The target was a cupin domain-containing protein from Alphaproteobacteria, possibly a single domain of it: MSKNASMKSTPKQASTEVSNPASADLWLGLQVRAMRKSAGLSLKELAEKAGLSIGMISQIERGAASPSIRSLRQISEALKVPTSLFFQEGDIPPANEIGRIVRNNARRIMMLRQNGVSKELLTPDFSGTVELLLIRLEPGGTSGPEYYTHKGEEAGLVLCGAIKLWVEEDSYILKAGDSFRFKSTLPHRYCSASDEVTEVLWVDTPPYY

The starting binder was an antibody Fv with heavy and light variable domains: VH: DVQLKQSGPGLVQPSQSLSITCTVSGFSLTKFNVHWVRQSPGKGLEWLGVIFFSGSTKYNAAFISRLTISKDNSKSQVFFKMNSLQANDTGIYYCGREGAPGEIDYWGQGTSVTVSS VL: DIQMTQTTSSLSASLGDRVTISCRASQDIYNFLNWYQQKPDGTVKLLIYYAKNLFSGVPSRFSGSGSGTDYSLTISNLEQEDIATYFCQQSASTPYTFGGGTKLEIK

This is the structural model for those sequences.
Amino acid sequence: MSKNASMKSTPKQASTEVSNPASADLWLGLQVRAMRKSAGLSLKELAEKAGLSIGMISQIERGAASPSIRSLRQISEALKVPTSLFFQEGDIPPANEIGRIVRNNARRIMMLRQNGVSKELLTPDFSGTVELLLIRLEPGGTSGPEYYTHKGEEAGLVLCGAIKLWVEEDSYILKAGDSFRFKSTLPHRYCSASDEVTEVLWVDTPPYY
Amino acid sequence: DVQLKQSGPGLVQPSQSLSITCTVSGFSLTKFNVHWVRQSPGKGLEWLGVIFFSGSTKYNAAFISRLTISKDNSKSQVFFKMNSLQANDTGIYYCGREGAPGEIDYWGQGTSVTVSS
Amino acid sequence: DIQMTQTTSSLSASLGDRVTISCRASQDIYNFLNWYQQKPDGTVKLLIYYAKNLFSGVPSRFSGSGSGTDYSLTISNLEQEDIATYFCQQSASTPYTFGGGTKLEIK
């Protein structure tokens, strides 16, 4: 037993349950489908508004594909919903921790399985001026082939593994202990540069999600 | 259905220019980088350059003085022009799309170029 | 610039054989190593990206391995359609660079 690994709440148990690849892709797809239907949009209409192909939207909704970071933003904008709706819920914190503390077994998680990326929200919610994420990349994990932008500034620290980061026309391979900062309005993307799991502590201001 | 279709002349006179058009479908040139690679009998595969989603370019230093890559996003076309061709420029010229980790995931069919007198 | 070396320029094998093609980089390329197949008609297709990932639609008899500076492509159960030249290529930094190629012939 060792830890309370059984519920969804132990450090490893919660991460493992949320990281189930088939369940995470399907869960995300069902969220997109539910929001699309709630907005009264056909697959074609959502595809047009998001600037994506009908096939791509259909695959995402069925859990057959994971969206890139850029595509997720485009879908969210087309549906007029915050991307925060695509983070799975964690355990409810004690009253005195609400809005301040996030325990490692209660993080909200977004899984982009086919991209080999997971994002754990380390700040209590999306309402502050600072957003802290743990970005985990499997070998071959990627934000997607498309560059993306958003308002603000971001910084990070590689905790383990290595990441390749593109900013505009330049790219950098950053190893454990290396850090970065850039204006988020510059086109950027990233992928794993390691054959082991890569973890990056990532800060956005203002929150991207 | 990602496709890159190439056109352009197959036979070029010495010291003249080579022009190849790469017409893409299934993706947007405003979102993806496109690379150019050639294969020659003497040097194998050589990377020639890239045009970024933004329209900016990077060229292999060996070709920068005579190579121009440009594009028209609305027509989904990438243009390759190389001046002052010589016999050792004979080969097959390819365009290709950059994938997520930076690989060239989809290739054009190639344009065979012969530089002869 | 990162130099890519394929020391075997041609390889002859029988149908059903297992072959391994090696590739070495002049410096660590952090698994940004890709394998391409060029058919005799000049058609080029991606096989393996990021050292070990099989590209969509590529038969599972193709596999990649390696890390750091040393990488390999393995083809199991050779088939007639595998007659081709195989190139490794690094995408860690520009300029992208290719190995010299390994031409596979079937006896």

The site combined strands carrying Lys164, Ile173, Arg189 and Cys191 with loops around Pro139 to Tyr147, Glu169 and Ala193. Numbering is sequential along each chain, and residues labelled heavy or light belong to the antibody, all others to the target. Every structure and effect described here was computed, not measured. Each candidate was made from, and compared with, the best design so far, called the reference.

The first candidate, light Tyr50→Asn (CDR-L2) with light Ser91→Arg (CDR-L3), was predicted to be a far weaker binder. Light Tyr50 had covered Pro139 and Gly140 and hydrogen-bonded along Ser192 to Ser194, while the light Ser91 backbone bonded to Lys164. The new complex could not be modelled reliably. Losing the ring or bringing a positive charge near Lys164 might each have been responsible.

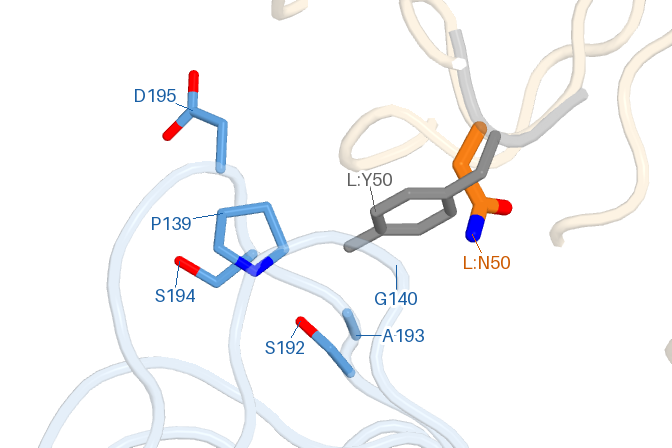
Light Tyr50→Asn is laid onto the reference pose near Pro139, Gly140 and Ser192 to Asp195, with the old side chain gray, the new one orange and the target blue. Dashes in these pictures mark polar contacts in a single prediction; the discussion ignores those that don't recur across predictions.

Introduced together, heavy Phe53→Leu (CDR-H2), heavy Glu98→Arg and Gly102→Tyr (CDR-H3), and light Ser91→Lys produced a large loss in predicted binding. Heavy Phe53 had rested against Tyr147 and Pro187, heavy Glu98 had formed a salt bridge with Arg189, and heavy Gly102 had grazed Trp166. No dependable pose emerged. Charge repulsion from Arg189 or Lys164 was plausible, though no mutation could be singled out.

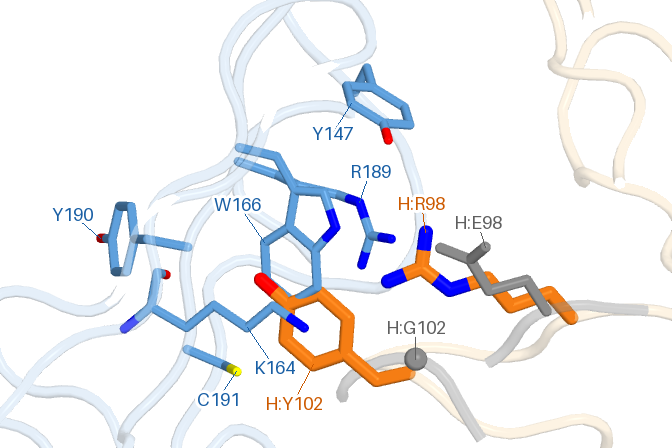
Heavy Gly102→Tyr and Glu98→Arg are laid onto the reference pose near Tyr147, Trp166 and Arg189.

Heavy Phe53→Arg, on its own, likely disfavored complex formation, and strongly. Its placement on the target was uncertain, but the simplest inference was that a long, charged side chain could not replace a flat ring against Tyr147 and Pro187.

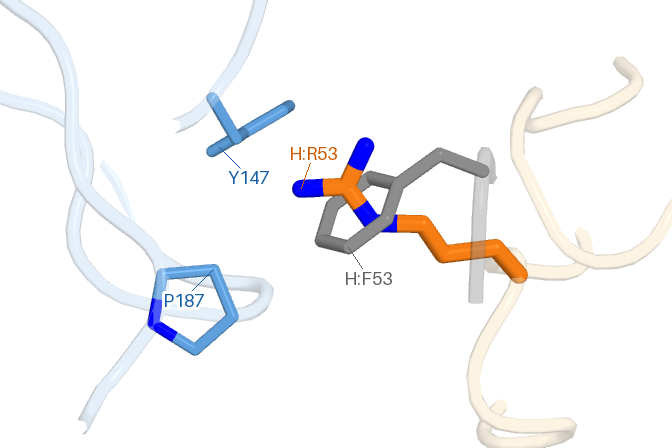
Heavy Phe53→Arg is shown with Tyr147 and Pro187.

When heavy Thr30→Val (CDR-H1) and heavy Phe52→Tyr (CDR-H2) were introduced, predicted binding held steady. Neither residue at heavy 30 made lasting contact, and tyrosine lay against Glu169 as phenylalanine had, its hydroxyl apparently adding little. The starting design remained the reference.

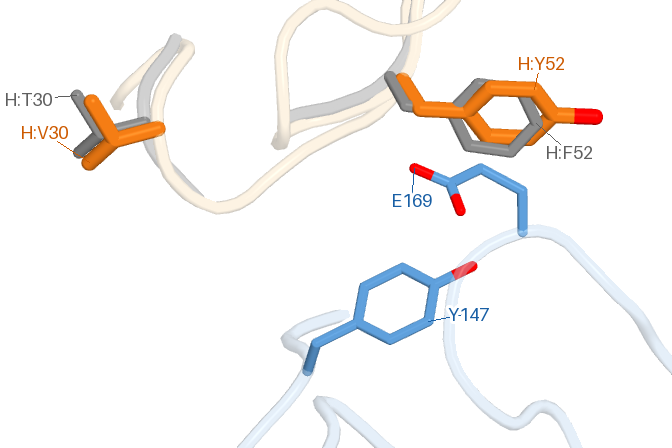
Heavy Phe52→Tyr and Thr30→Val are shown with Tyr147 and Glu169.

For light Tyr50→Trp, the predicted outcome was a gain of affinity. Tryptophan gave up the hydrogen bonds along Ser192 to Ser194 and the packing against Ser192, but still covered Pro139, Gly140 and Ala193 and now lay against Ser194. These small loop residues leave room for a broad ring, and covering them seemed to matter more than bonding to them. This candidate became the reference.

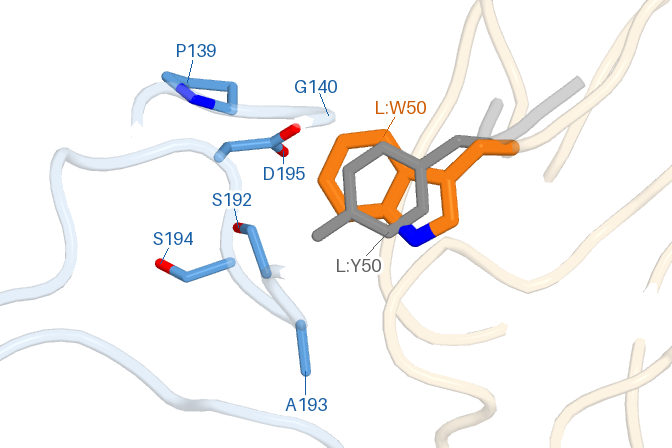
Light Tyr50→Trp is shown with Pro139, Gly140 and Ser192 to Asp195.

The combination of heavy Phe32→Trp (CDR-H1), light Asn31→Arg and Phe32→Leu (CDR-L1), and light Ala92→Leu (CDR-L3) amounted to a major downgrade to predicted binding. In the reference, heavy Phe32 met Pro145 and Glu146, light Asn31 hydrogen-bonded to Asp195, and the light Ala92 backbone bonded to Lys164. Light Phe32 spanned Lys164, Ile173, Cys191 and Ala193. Removing that ring may have been costly, but without a trustworthy pose the cause stayed open.

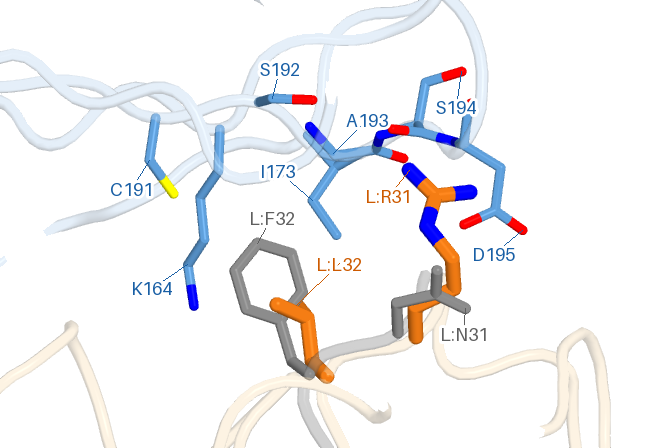
Light Phe32→Leu and Asn31→Arg are laid onto the reference pose near Lys164, Ile173, Cys191 and Asp195.

As a variant of the reference, heavy Phe53→His with heavy Pro101→Phe (CDR-H3) was predicted to be a stronger binder. Histidine kept a ring against Tyr147 and Pro187. Proline had only brushed Trp166 and Cys191, whereas phenylalanine settled onto Gly140, Thr142 and Cys191. That added packing offered a likely explanation, although this comparison could not separate the mutations. Both were carried forward.

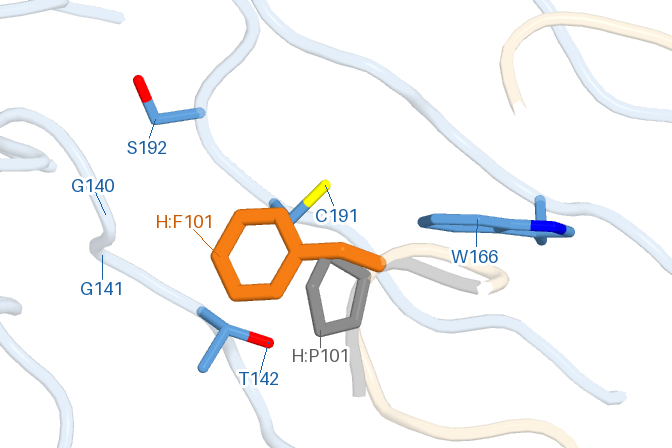
Heavy Pro101→Phe is shown with Gly140, Thr142, Trp166 and Cys191.

Introducing heavy Lys58→Tyr (CDR-H2) and light Phe32→Arg produced a loss in modelled binding. Heavy 58 lost its hydrogen bond to the Glu169 backbone. The arginine retained only Ile173 as a packing partner and brought a like charge close to Lys164, while light Tyr30 and Trp50 also shed contacts. Gains elsewhere, including a salt bridge from heavy Lys31 to Glu146, apparently did not compensate.

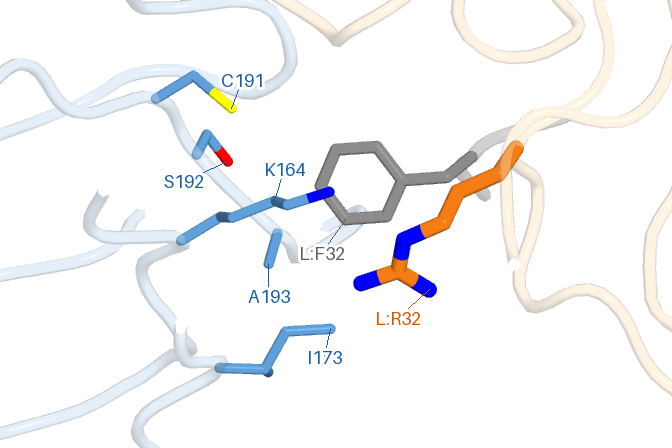
Light Phe32→Arg is shown with Lys164, Ile173, Cys191 and Ala193.

Heavy Phe32→Tyr, heavy Ser54→Asn (CDR-H2), light Tyr30→Phe (CDR-L1) and light Ser93→Asp (CDR-L3) together likely left complex formation unaffected. Heavy 32 still lay on Pro145 and Glu146, and heavy 54 still hydrogen-bonded to Glu169. Light 30 lost its hydrogen bond to Lys175 but kept packing there and on Ile173, and light 93 lost only a glancing contact with Lys164. The main interactions survived, which probably explained the tie, and the reference stood.

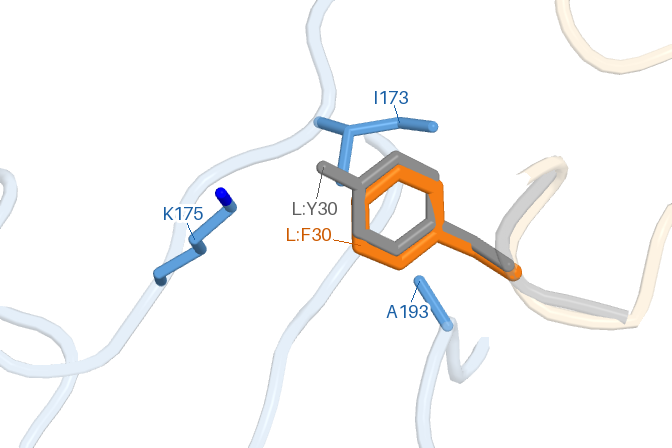
Light Tyr30→Phe is shown with Ile173, Lys175 and Ala193.

When heavy Asn33→Asp (CDR-H1), heavy Ser56→Lys (CDR-H2), light Tyr30→Trp and light Asn31→Leu were introduced, predicted binding improved. The aspartate kept the hydrogen bond to Tyr147 and added packing, and the lysine turned a hydrogen bond with Glu169 into a salt bridge. The tryptophan gave up bonding to Lys175 but extended its coverage to Ala162. The leucine lay against Asp195 instead of bonding to it, and light Lys52 lost its salt bridge there. Charge pairing and wider packing plausibly outweighed the losses, though the credit could not be divided. All four entered the reference.

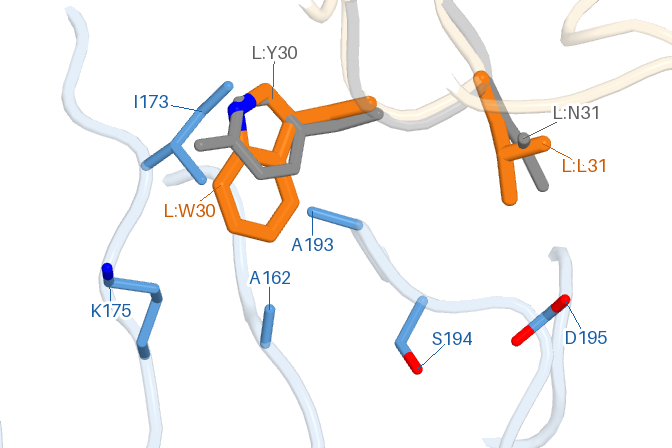
Light Tyr30→Trp and Asn31→Leu are shown with Ala162, Ile173, Lys175 and Asp195.

For light Ala92→Gly, the prediction was essentially no change in affinity. This position bonded to Lys164 through its backbone, which glycine did equally, so the methyl group seemed dispensable. The reference kept alanine.

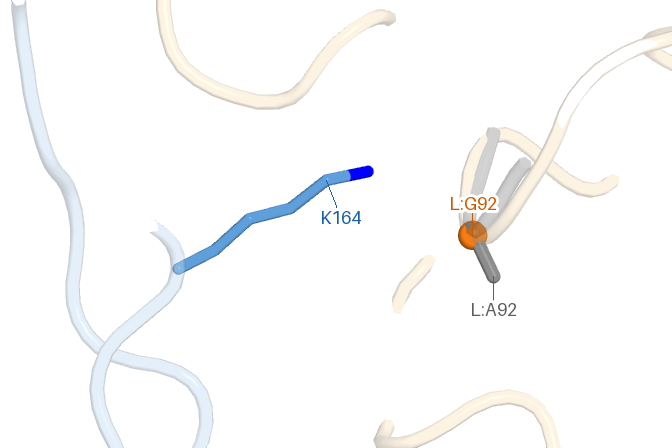
Light Ala92→Gly is shown with Lys164.

Heavy Phe32→Gly with heavy Phe52→Asn could be thought of as a downgrade to expected binding. Glycine abandoned Pro145 and Glu146, asparagine hardly reached Glu169, and heavy Ser54 lost its hydrogen bond to that glutamate. Tyrosine had been tolerated at each position, suggesting that ring packing mattered at one or both.

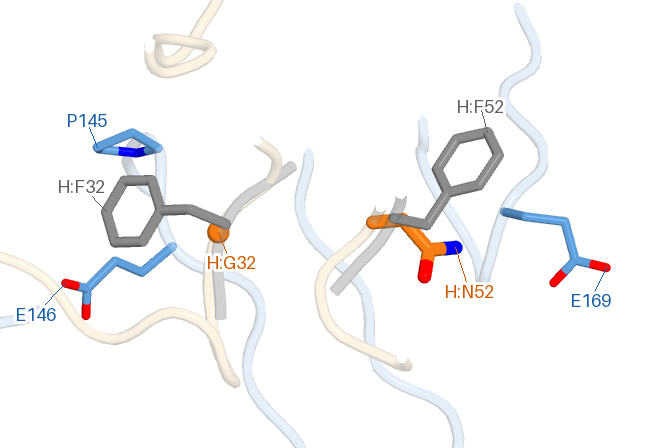
Heavy Phe32→Gly and Phe52→Asn are shown with Pro145, Glu146 and Glu169.

The candidate carrying heavy His53→Asn, Ser54→Thr and Ala100→Ile (CDR-H3), together with light Phe32→Met, was predicted to be a weaker binder. Asparagine kept Tyr147 but lost Glu168 and Pro187, while threonine retained the Glu169 bond and reached Pro187. Isoleucine lost Gly144, and its neighbors slipped too, heavy Gly99 from Arg189 and heavy Phe101 from Thr142. Methionine no longer covered Ile173 or Cys191. Lost rings and a crowded CDR-H3 were both possible causes, despite new polar contacts such as a salt bridge from heavy Lys58 to Asp170.

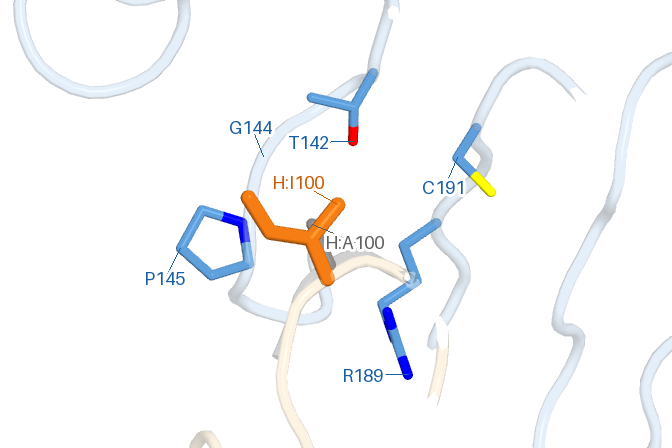
Heavy Ala100→Ile is shown with Thr142, Gly144, Pro145 and Arg189.

Introduced alone, the reversion heavy Phe101→Pro produced a large loss in predicted binding. Proline rested on Trp166 and Arg189 rather than Gly140, Thr142 and Cys191. Heavy Ala100 lost its packing on Thr142 and Pro145, and heavy Lys31 its backbone bond with Tyr147, although light Trp50 picked up Thr142 and Cys191. This isolated the value of the phenylalanine, which seemed both to fill its own site and to help seat the surrounding loops.

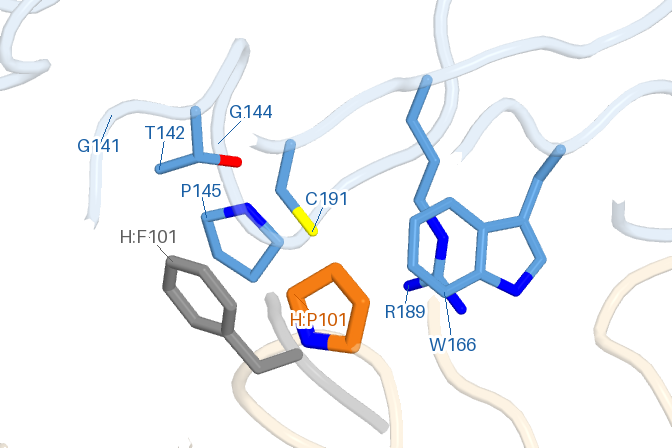
Heavy Phe101→Pro is shown with Thr142, Trp166, Arg189 and Cys191.

Heavy Asp33→Tyr likely disfavored complex formation. Tyrosine still packed against Tyr147 but hydrogen-bonded to the Glu168 backbone instead. Heavy Glu98 gained a bond to Tyr147, and heavy His53 lost its packing on Glu168. The ring may have been too bulky where asparagine and aspartate had both fitted.

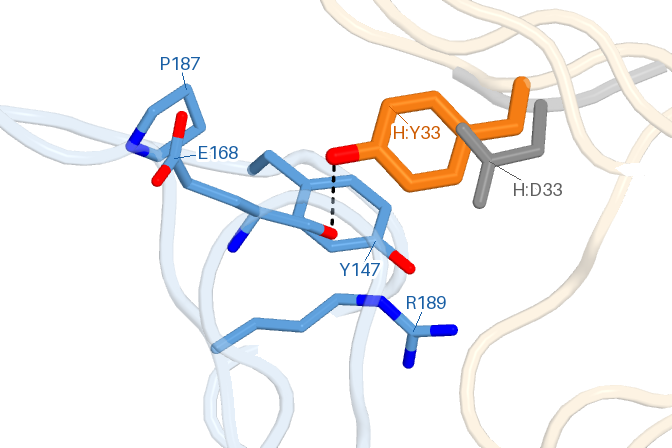
Heavy Asp33→Tyr is shown with Tyr147, Glu168, Pro187 and Arg189.

The best design overall carried heavy Asn33→Asp, Phe53→His, Ser56→Lys and Pro101→Phe with light Tyr30→Trp, Asn31→Leu and Tyr50→Trp. Its interface was modelled with confidence, and it was predicted to bind far better than the start.

Its sequence was: VH: DVQLKQSGPGLVQPSQSLSITCTVSGFSLTKFDVHWVRQSPGKGLEWLGVIFHSGKTKYNAAFISRLTISKDNSKSQVFFKMNSLQANDTGIYYCGREGAFGEIDYWGQGTSVTVSS VL: DIQMTQTTSSLSASLGDRVTISCRASQDIWLFLNWYQQKPDGTVKLLIYWAKNLFSGVPSRFSGSGSGTDYSLTISNLEQEDIATYFCQQSASTPYTFGGGTKLEIK

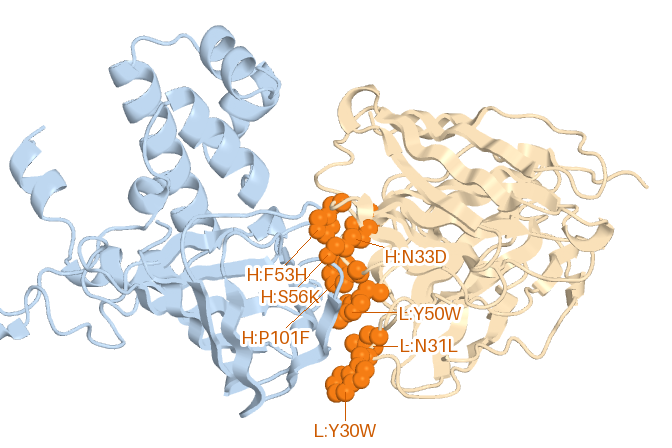
The final complex is shown with the target pale blue, the binder pale orange and the side chains that differ from the start as orange spheres.

For this target, the predictions favored aromatic side chains over small loop residues and nonpolar patches. The clearest cases were heavy Phe101 on Gly140, Thr142 and Cys191, and light Trp50 on Pro139, Gly140 and Ala193. Evidence from combined mutations also supported rings at light 30 and 32 over Ile173, heavy 32 on Pro145, heavy 52 on Glu169, and heavy 53 against Tyr147 and Pro187.

The favored design matched the target's charges, pairing heavy Glu98 with Arg189, heavy Lys56 with Glu169 and heavy Lys31 with Glu146. It kept small polar residues at heavy 33 and 54 for hydrogen bonds to Tyr147 and Glu169, and backbone bonds from heavy 99 and 100 to Arg189 and from light 91 and 92 to Lys164. The predictions argued against proline at heavy 101, arginine at heavy 53 and tyrosine at heavy 33. Less directly, they discouraged removing interface rings, enlarging heavy Ala100, or placing positive charge beside Lys164 or Arg189.